# Fitting a minibinder to a Pseudoxanthomonas nucleotidyltransferase

Our target was a nucleotidyltransferase family protein from Pseudoxanthomonas, or possibly one domain of it. The site centered on a helix and the loop after it, where a few hydrophobic side chains lay among many charged ones.

Target sequence: MPTSALHAGLHDALPELARTFRDPWWIIGSAAMALAGIPDIVPQDIDVLCSRRDALRLREAWIDHVDAAYQPADDARFRSTFARFTHLPMPLEVMGGLEVMTAIGWQELDVRDDVRIDVGGHAVRIPTREDQRRILLAFGREKDLAKAARIPAASEHPHVA

The binder had 63 residues, folded into two helices joined by a loop.

Starting sequence: GPLSPAQVRRLKARRAALKRLYKSLNEEIERIGKSNREATDRLQPATKAVLRGIAEINRALAQ

Predicted starting complex, target first:
Amino acid sequence: MPTSALHAGLHDALPELARTFRDPWWIIGSAAMALAGIPDIVPQDIDVLCSRRDALRLREAWIDHVDAAYQPADDARFRSTFARFTHLPMPLEVMGGLEVMTAIGWQELDVRDDVRIDVGGHAVRIPTREDQRRILLAFGREKDLAKAARIPAASEHPHVA
Amino acid sequence: GPLSPAQVRRLKARRAALKRLYKSLNEEIERIGKSNREATDRLQPATKAVLRGIAEINRALAQ
């Protein structure tokens, strides 16, 4: 079961996300792993992937809650229209139009396949487990590779918990 | 000490002006679009300064 802090954070955030976003969006990262049922994940924040214009809309809607001192790390690997918000039970980061540095330059990250999870009456999209693994491998940091290793490959049979 | 009513009014007026500037910066970023990353990157210092100013005012008003 995802942690109570994750559920509290999503409960408070989702009404505004649903109202504000106009383009497709997803929860990604550790929060998405926990929602997908990967065991022993303790998310430290909620990562939201969305369009650039939706990130601008959310920053405006929550302008009084932006953590203006926060500097996202790894700007050689990642760039986006970014904000971190701290008015929730768990910090939330939005990444609008996220791009990842690859061998052929900056490439926009996509979600190729997703599932819907019900959280407090809101339909929340997360990448499928396989697509979460692909995304983490594309991120390529040591911590991302470690997370990817915790997601079974598509050809593996699920274990009974 | 506590802020006077005149100080509160002045801070709120400055916050409203900063929010209007922020909205103008967002509109310009949307107009430029993702194809000109260099141009939108040049707007980031102004965007960050506005966000910091709003945060400072909010801290002062929360006293």
């Amino acid at each position: 079961m995802p942690t109570s802090a994750l559920h509290a954070g999503l409960h408070d955030a989702l009404p505004e996300l649903a109202r504000t976003f106009r383009d497709p969006w997803w929860i990604i990262g550790s929060a998405a792993m926990a929602l997908a049922g990967i065991p022993d994940i303790v998310p430290q924040d909620i990562d939201v992937l969305c369009s650039r214009r939706d990130a601008l809309r959310l920053r405006e809607a929550w302008i009084d809650h932006v953590d203006a001192a926060y500097q996202p790390a790894d700007d050689a690997r990642f760039r986006s229209t970014f904000a971190r918000f701290t008015h929730l039970p768990m910090p939330l980061e939005v990444m609008g139009g996220l791009e990842v540095m690859t061998a052929i330059g900056w490439q926009e990250l996509d979600v190729r396949d997703d599932v819907r999870i019900d959280v407090g009456g809101h339909a929340v999209r997360i990448p499928t487990r396989e697509d979460q693994r692909r995304i983490l491998l594309a991120f390529g940091r040591e911590k991302d590779l470690a997370k990817a290793a915790r997601i079974p490959a598509a050809s593996e049979h699920p274990h009974v918990a | 000490g506590p802020l006077s009513p005149a100080q509160v009014r002045r801070l709120k007026a400055r916050r409203a002006a900063l929010k209007r500037l922020y909205k103008s910066l967002n509109e310009e970023i949307e107009r430029i679009g993702k194809s000109n990353r260099e141009a939108t990157d040049r707007l980031q210092p102004a965007t960050k300064a506005v966000l910091r100013g709003i945060a400072e005012i909010n801290r002062a008003l929360a006293q």

All the structures and binding effects we will discuss were computed, and none has been checked by experiment. A script made each design by editing the best one so far, which we will call the parent. Edited positions always belong to the binder.

## 1. Y22→R

We begin in the first helix with Y22→R. The tyrosine lay against target R59, E60 and I63 and hydrogen-bonded to R59. The design came out far behind in the prediction, and the binder could not be placed reliably. Putting a positive charge beside target R59, in place of a largely nonpolar ring, was a plausible cause.

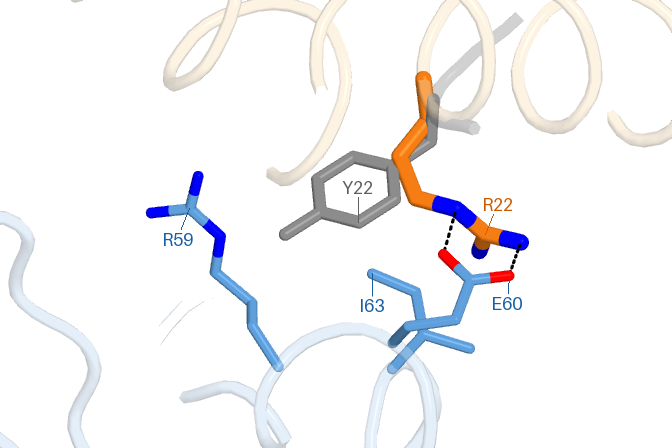
Y22→R is shown with target R59, E60 and I63, with the old side chain gray, the new one orange and target residues blue. In every panel, a dashed line is a polar contact in that particular model; the description keeps to bonds found in a majority of the models.

## 2. N58→T

In the second helix, N58→T replaced an asparagine that hydrogen-bonded to target D64. This edit was computed to be unfavorable. Threonine only grazed D64, probably because its hydroxyl could not reach as far as the amide had.

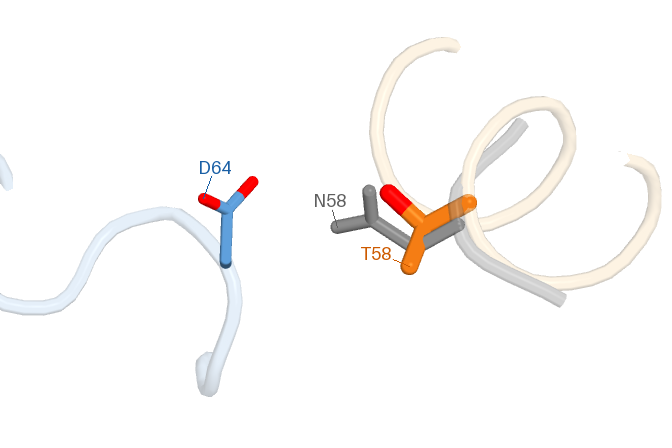
N58→T is shown beside target D64.

## 3. E30→W

E30→W put a large ring in the first helix, where glutamate had rested on target L56. The design came out behind in the prediction. Tryptophan lay against target R53 and R57 instead, and binder K23 lost its salt bridge to target E60. The ring may have been too bulky for the glutamate's place.

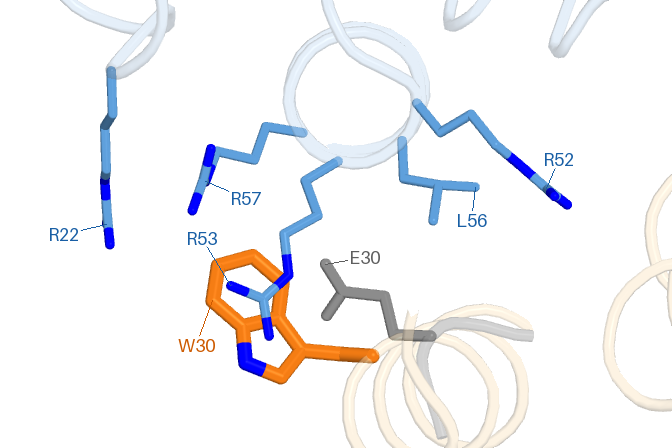
E30→W is shown among target residues including R52, R53, L56 and R57.

## 4. K48→Q

K48→Q removed a charge from the second helix, where lysine just brushed target Q71. The prediction was essentially unchanged, and the parent stayed. Glutamine made equally faint contact with target R59, suggesting that neither side chain contributed much.

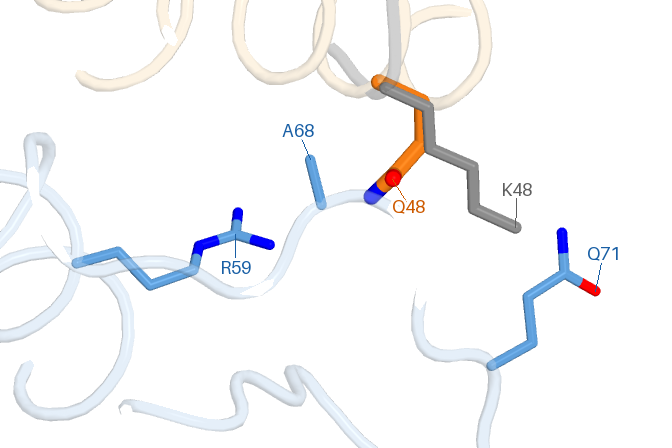
K48→Q is shown with target R59, A68 and Q71.

## 5. N58→H

N58→H brings us back to the hydrogen bond with target D64. Histidine was computed to be strongly unfavorable and gave no dependable binding arrangement. It can donate hydrogen bonds, but its rigid ring presumably fitted poorly where the smaller amide had sat.

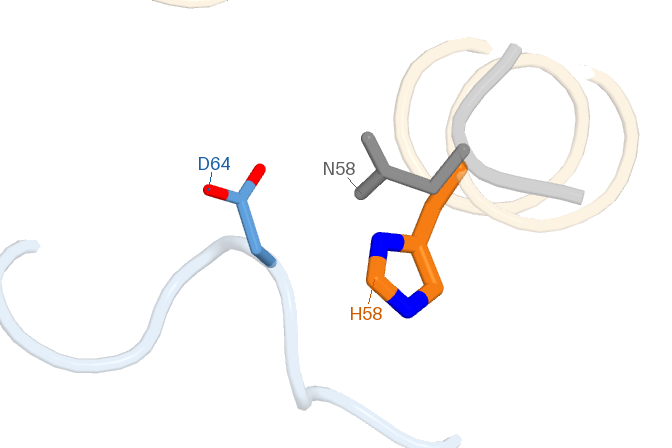
N58→H is shown next to target D64.

## 6. G33→P

In the connecting loop, G33→P replaced a glycine that lightly touched target R52. The design came out ahead in the prediction and became the parent.

Proline's own contact with R52 remained faint, but the backbone of binder I32 gained a hydrogen bond to that arginine. Glycine is flexible and proline constrained, so the edit may have held the loop in a useful shape. The gain came even though binder K23 lost its salt bridge to target E60.

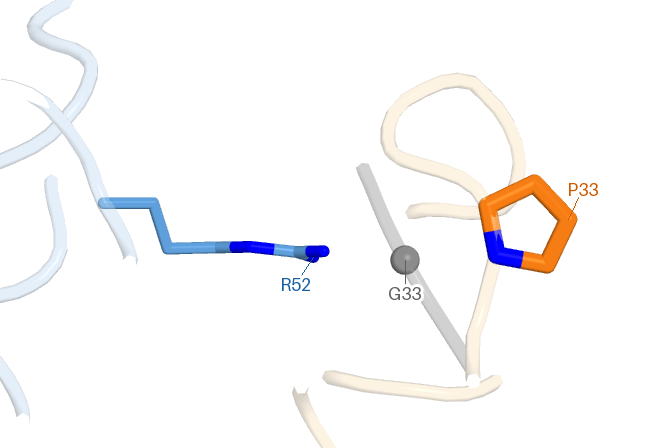
G33→P is shown near target R52.

## 7. L51→K

L51→K introduced a charge in the second helix, where leucine nestled against target I63 and V66. In the prediction, it came out far behind.

Lysine only skimmed target I63, V66 and A68. Binder N26 lost a hydrogen bond to the target L56 backbone, and binder R37 lost its salt bridge to target E99. New links from binder K23 to target E60 and from the binder I29 backbone to target R52 did not compensate. This hydrophobic patch probably needed a nonpolar partner.

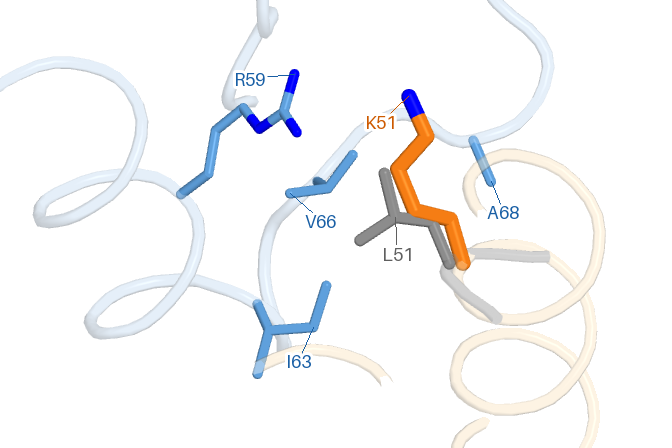
L51→K is shown with target R59, I63, V66 and A68.

## 8. N26→A

N26→A shortened a first-helix residue that leaned on target L56 and hydrogen-bonded to its backbone. The edit was computed to be favorable and joined P33 in the parent.

Alanine kept the contact with L56. Binder Y22 switched its hydrogen bond from target R59 to the L56 backbone, while binder L51 gained contact with R59. The small, helix-friendly alanine may have let its neighbors settle more snugly.

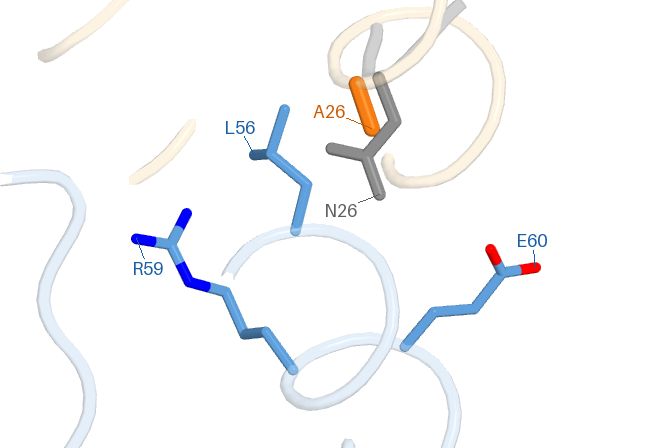
N26→A is shown with target L56, R59 and E60.

## 9. K19→Y

K19→Y replaced a first-helix lysine that lay along target I63 and formed a salt bridge with target D64. The design came out far behind in the prediction. Tyrosine touched both residues and even hydrogen-bonded to D64, but a neutral hydroxyl was apparently a poor substitute for the charge.

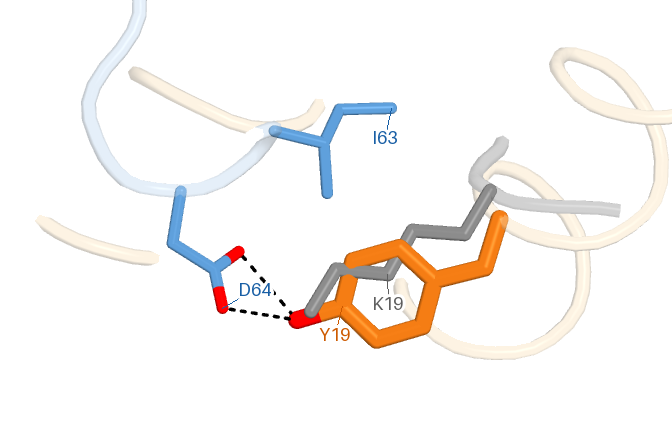
K19→Y is shown beside target I63 and D64.

## 10. I32→W, L51→N and N58→Y

Here I32→W, L51→N and N58→Y came together. In the parent, the I32 backbone hydrogen-bonded to target R52, L51 sat against target R59 and I63, and N58 hydrogen-bonded to the side chain and backbone of target D64.

The combination was computed to be strongly unfavorable, with no trustworthy placement of the binder. Earlier designs cast suspicion on positions 51 and 58, but no edit could be singled out.

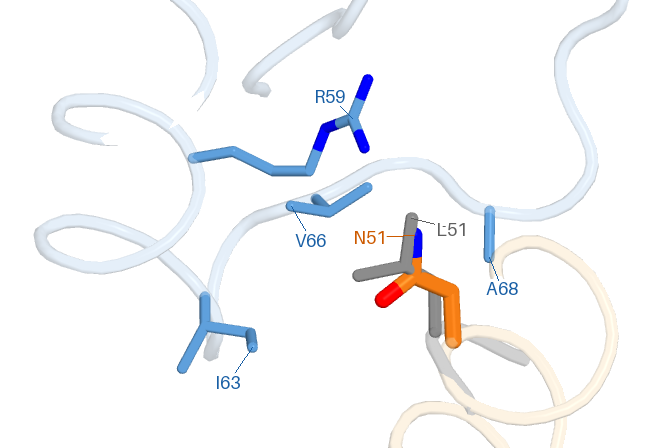
L51→N is shown on the parent's pose with target R59, I63, V66 and A68.

## 11. R37→E

R37→E reversed a charge early in the second helix, where arginine lay against target R79 despite their like charges. It came out far behind in the prediction.

Glutamate ended up near another like charge, target E99, and that repulsion may have contributed. New contacts from the binder E30 backbone, T40 and Q44 to target R53, R52 and T81, respectively, did not offset the loss. Before reversing a charge, we need to consider all its neighbors.

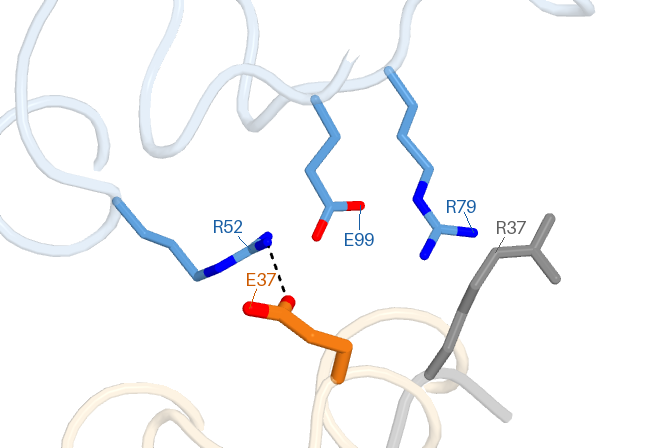
R37→E is shown among target R52, R79 and E99.

## 12. R15→A

R15→A trimmed a first-helix arginine that only grazed target D64. The design came out about level in the prediction and was not kept. Alanine made no consistent target contact, so this position seemed peripheral.

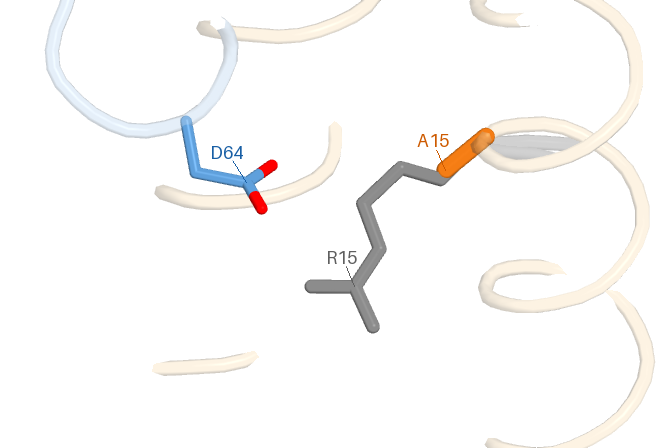
R15→A is shown with target D64.

## 13. Y22→L, I32→N and K34→G

This design combined Y22→L with the loop edits I32→N and K34→G. Y22 had touched target R59, E60 and I63 and hydrogen-bonded to the target L56 backbone. The I32 backbone had bonded to target R52, and K34 had formed a salt bridge with target E108.

Together the edits were computed to be highly unfavorable, and the binder's position became uncertain. Lost contacts or a looser loop might have been responsible, but their effects could not be separated.

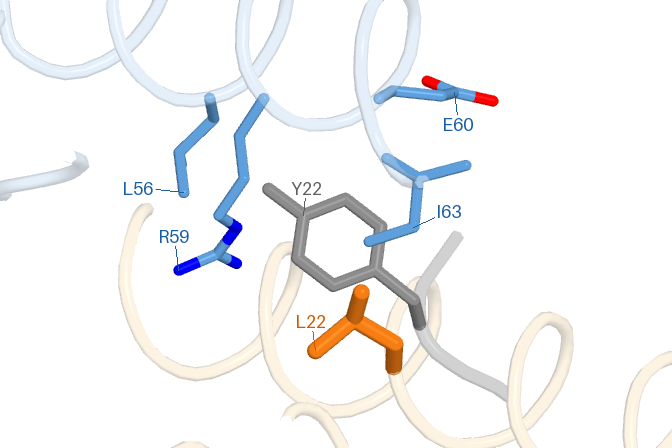
Y22→L is shown with target L56, R59, E60 and I63.

## 14. Y22→I

Y22→I changed the tyrosine alone, removing its hydrogen bond to the target L56 backbone and the ring that met target R59, E60 and I63. The edit was computed to be roughly neutral, and the parent kept tyrosine.

Isoleucine retained contact with R59. Binder I29 and L51 lost contact with target L56 and I63, respectively, while binder E30 met L56 and binder D41 formed a salt bridge with target R79. These shifts may have balanced out, so the ring did not appear essential in this parent.

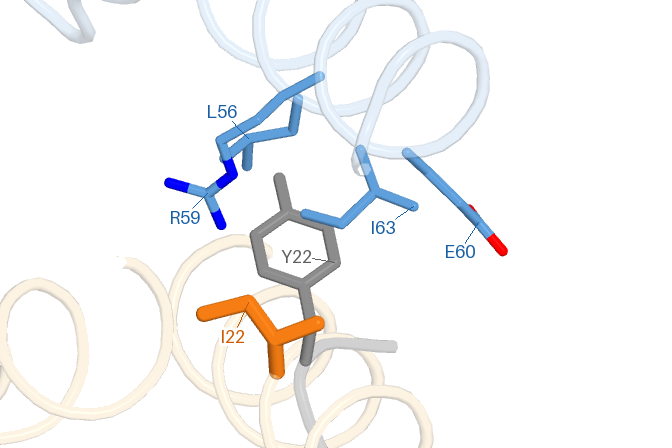
Y22→I is shown with target L56, R59, E60 and I63.

## 15. P33→Q

P33→Q replaced the loop proline, which had only glancing contact with target R52. The design came out far behind in the prediction, without a reliable docked arrangement. With both glycine and glutamine trailing it, proline probably mattered through the shape it gave the backbone.

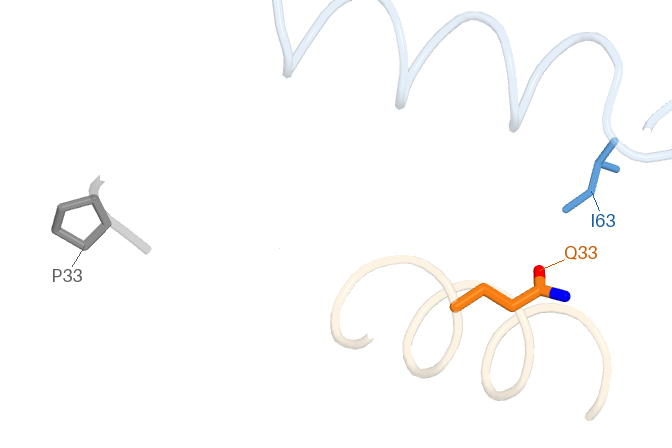
P33→Q is shown on the parent's pose with target I63.

## 16. R37→V

R37→V put a small, uncharged residue where arginine had rested against target R79. This was computed to be unfavorable. Valine still touched R79, so the contacts offered no clear explanation. The order of arginine, then valine, then glutamate would fit an influence from the negative charge of target E99.

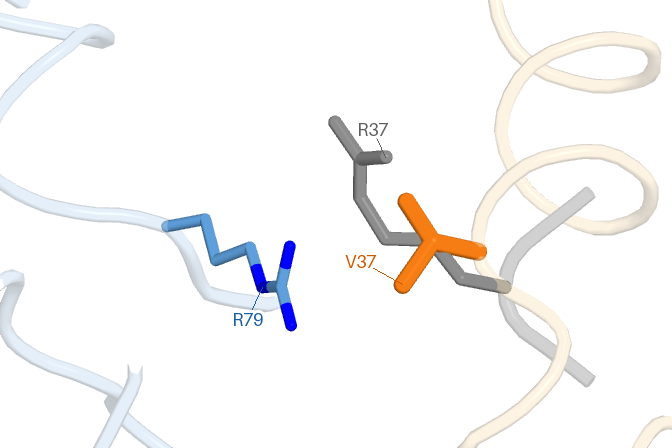
R37→V is shown beside target R79.

## 17. K23→R, T47→V and I54→V

K23→R in the first helix came with T47→V and I54→V in the second. K23 had lain against target E60, T47 had brushed target R59, and I54 had rested on target I63. The design came out ahead in the prediction, and all three edits were kept.

R23 added a salt bridge to its contact with E60, while both valines preserved the earlier contacts. The bridge was a plausible contributor, although no design isolated it.

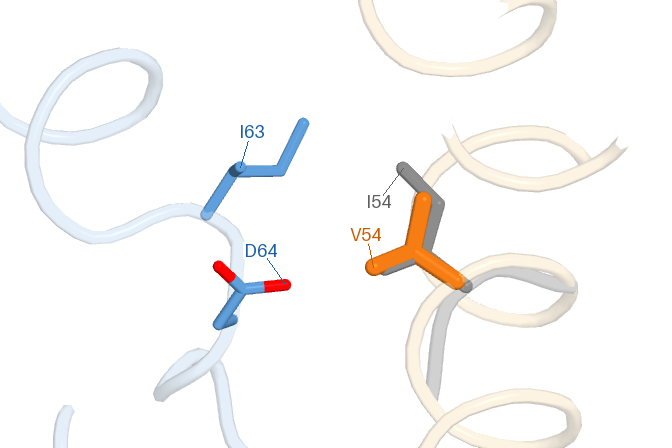
I54→V is shown with target I63 and D64.

## What this target wants from a binder

Design 17 was the best overall. Carrying K23→R, N26→A, G33→P, T47→V and I54→V, it came out far ahead of the start in the prediction, with a confidently modeled interface.

Final sequence: GPLSPAQVRRLKARRAALKRLYRSLAEEIERIPKSNREATDRLQPAVKAVLRGVAEINRALAQ

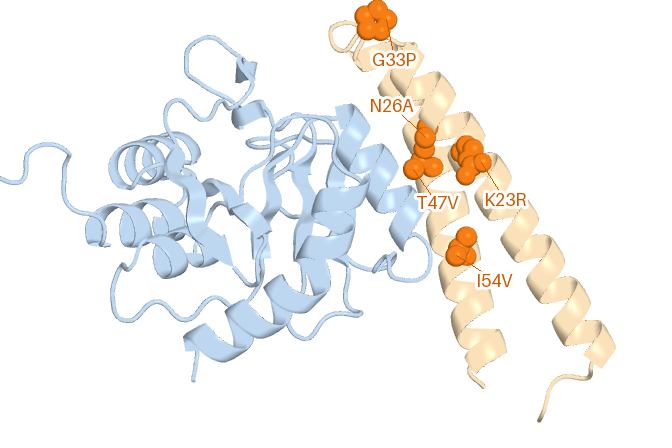
The whole final complex is shown with the target pale blue, the binder pale orange and side chains that differ from the start as orange spheres.

The predictions favored a largely nonpolar center, with binder A26 and I29 against target L56, and binder Y22, L51 and V54 around target I63. Position 26 did better with alanine than asparagine, and position 22 accepted isoleucine as well as tyrosine.

Around that center, they favored well-matched polar partners: a positive K19 and the amide of N58 for target D64, and R37 near target R79 and E99. Binder R23 paired with target E60, though it was favored only as part of a group. In the loop, they preferred a rigid P33, with the I32 backbone bonded to target R52.

The predictions argued against positive charge at binder positions 22 and 51, glutamate or valine at 37, large rings at 19 and 30, and the replacements tried for P33 and N58. Positions 15 and 48 each tolerated an edit and appeared to leave more freedom.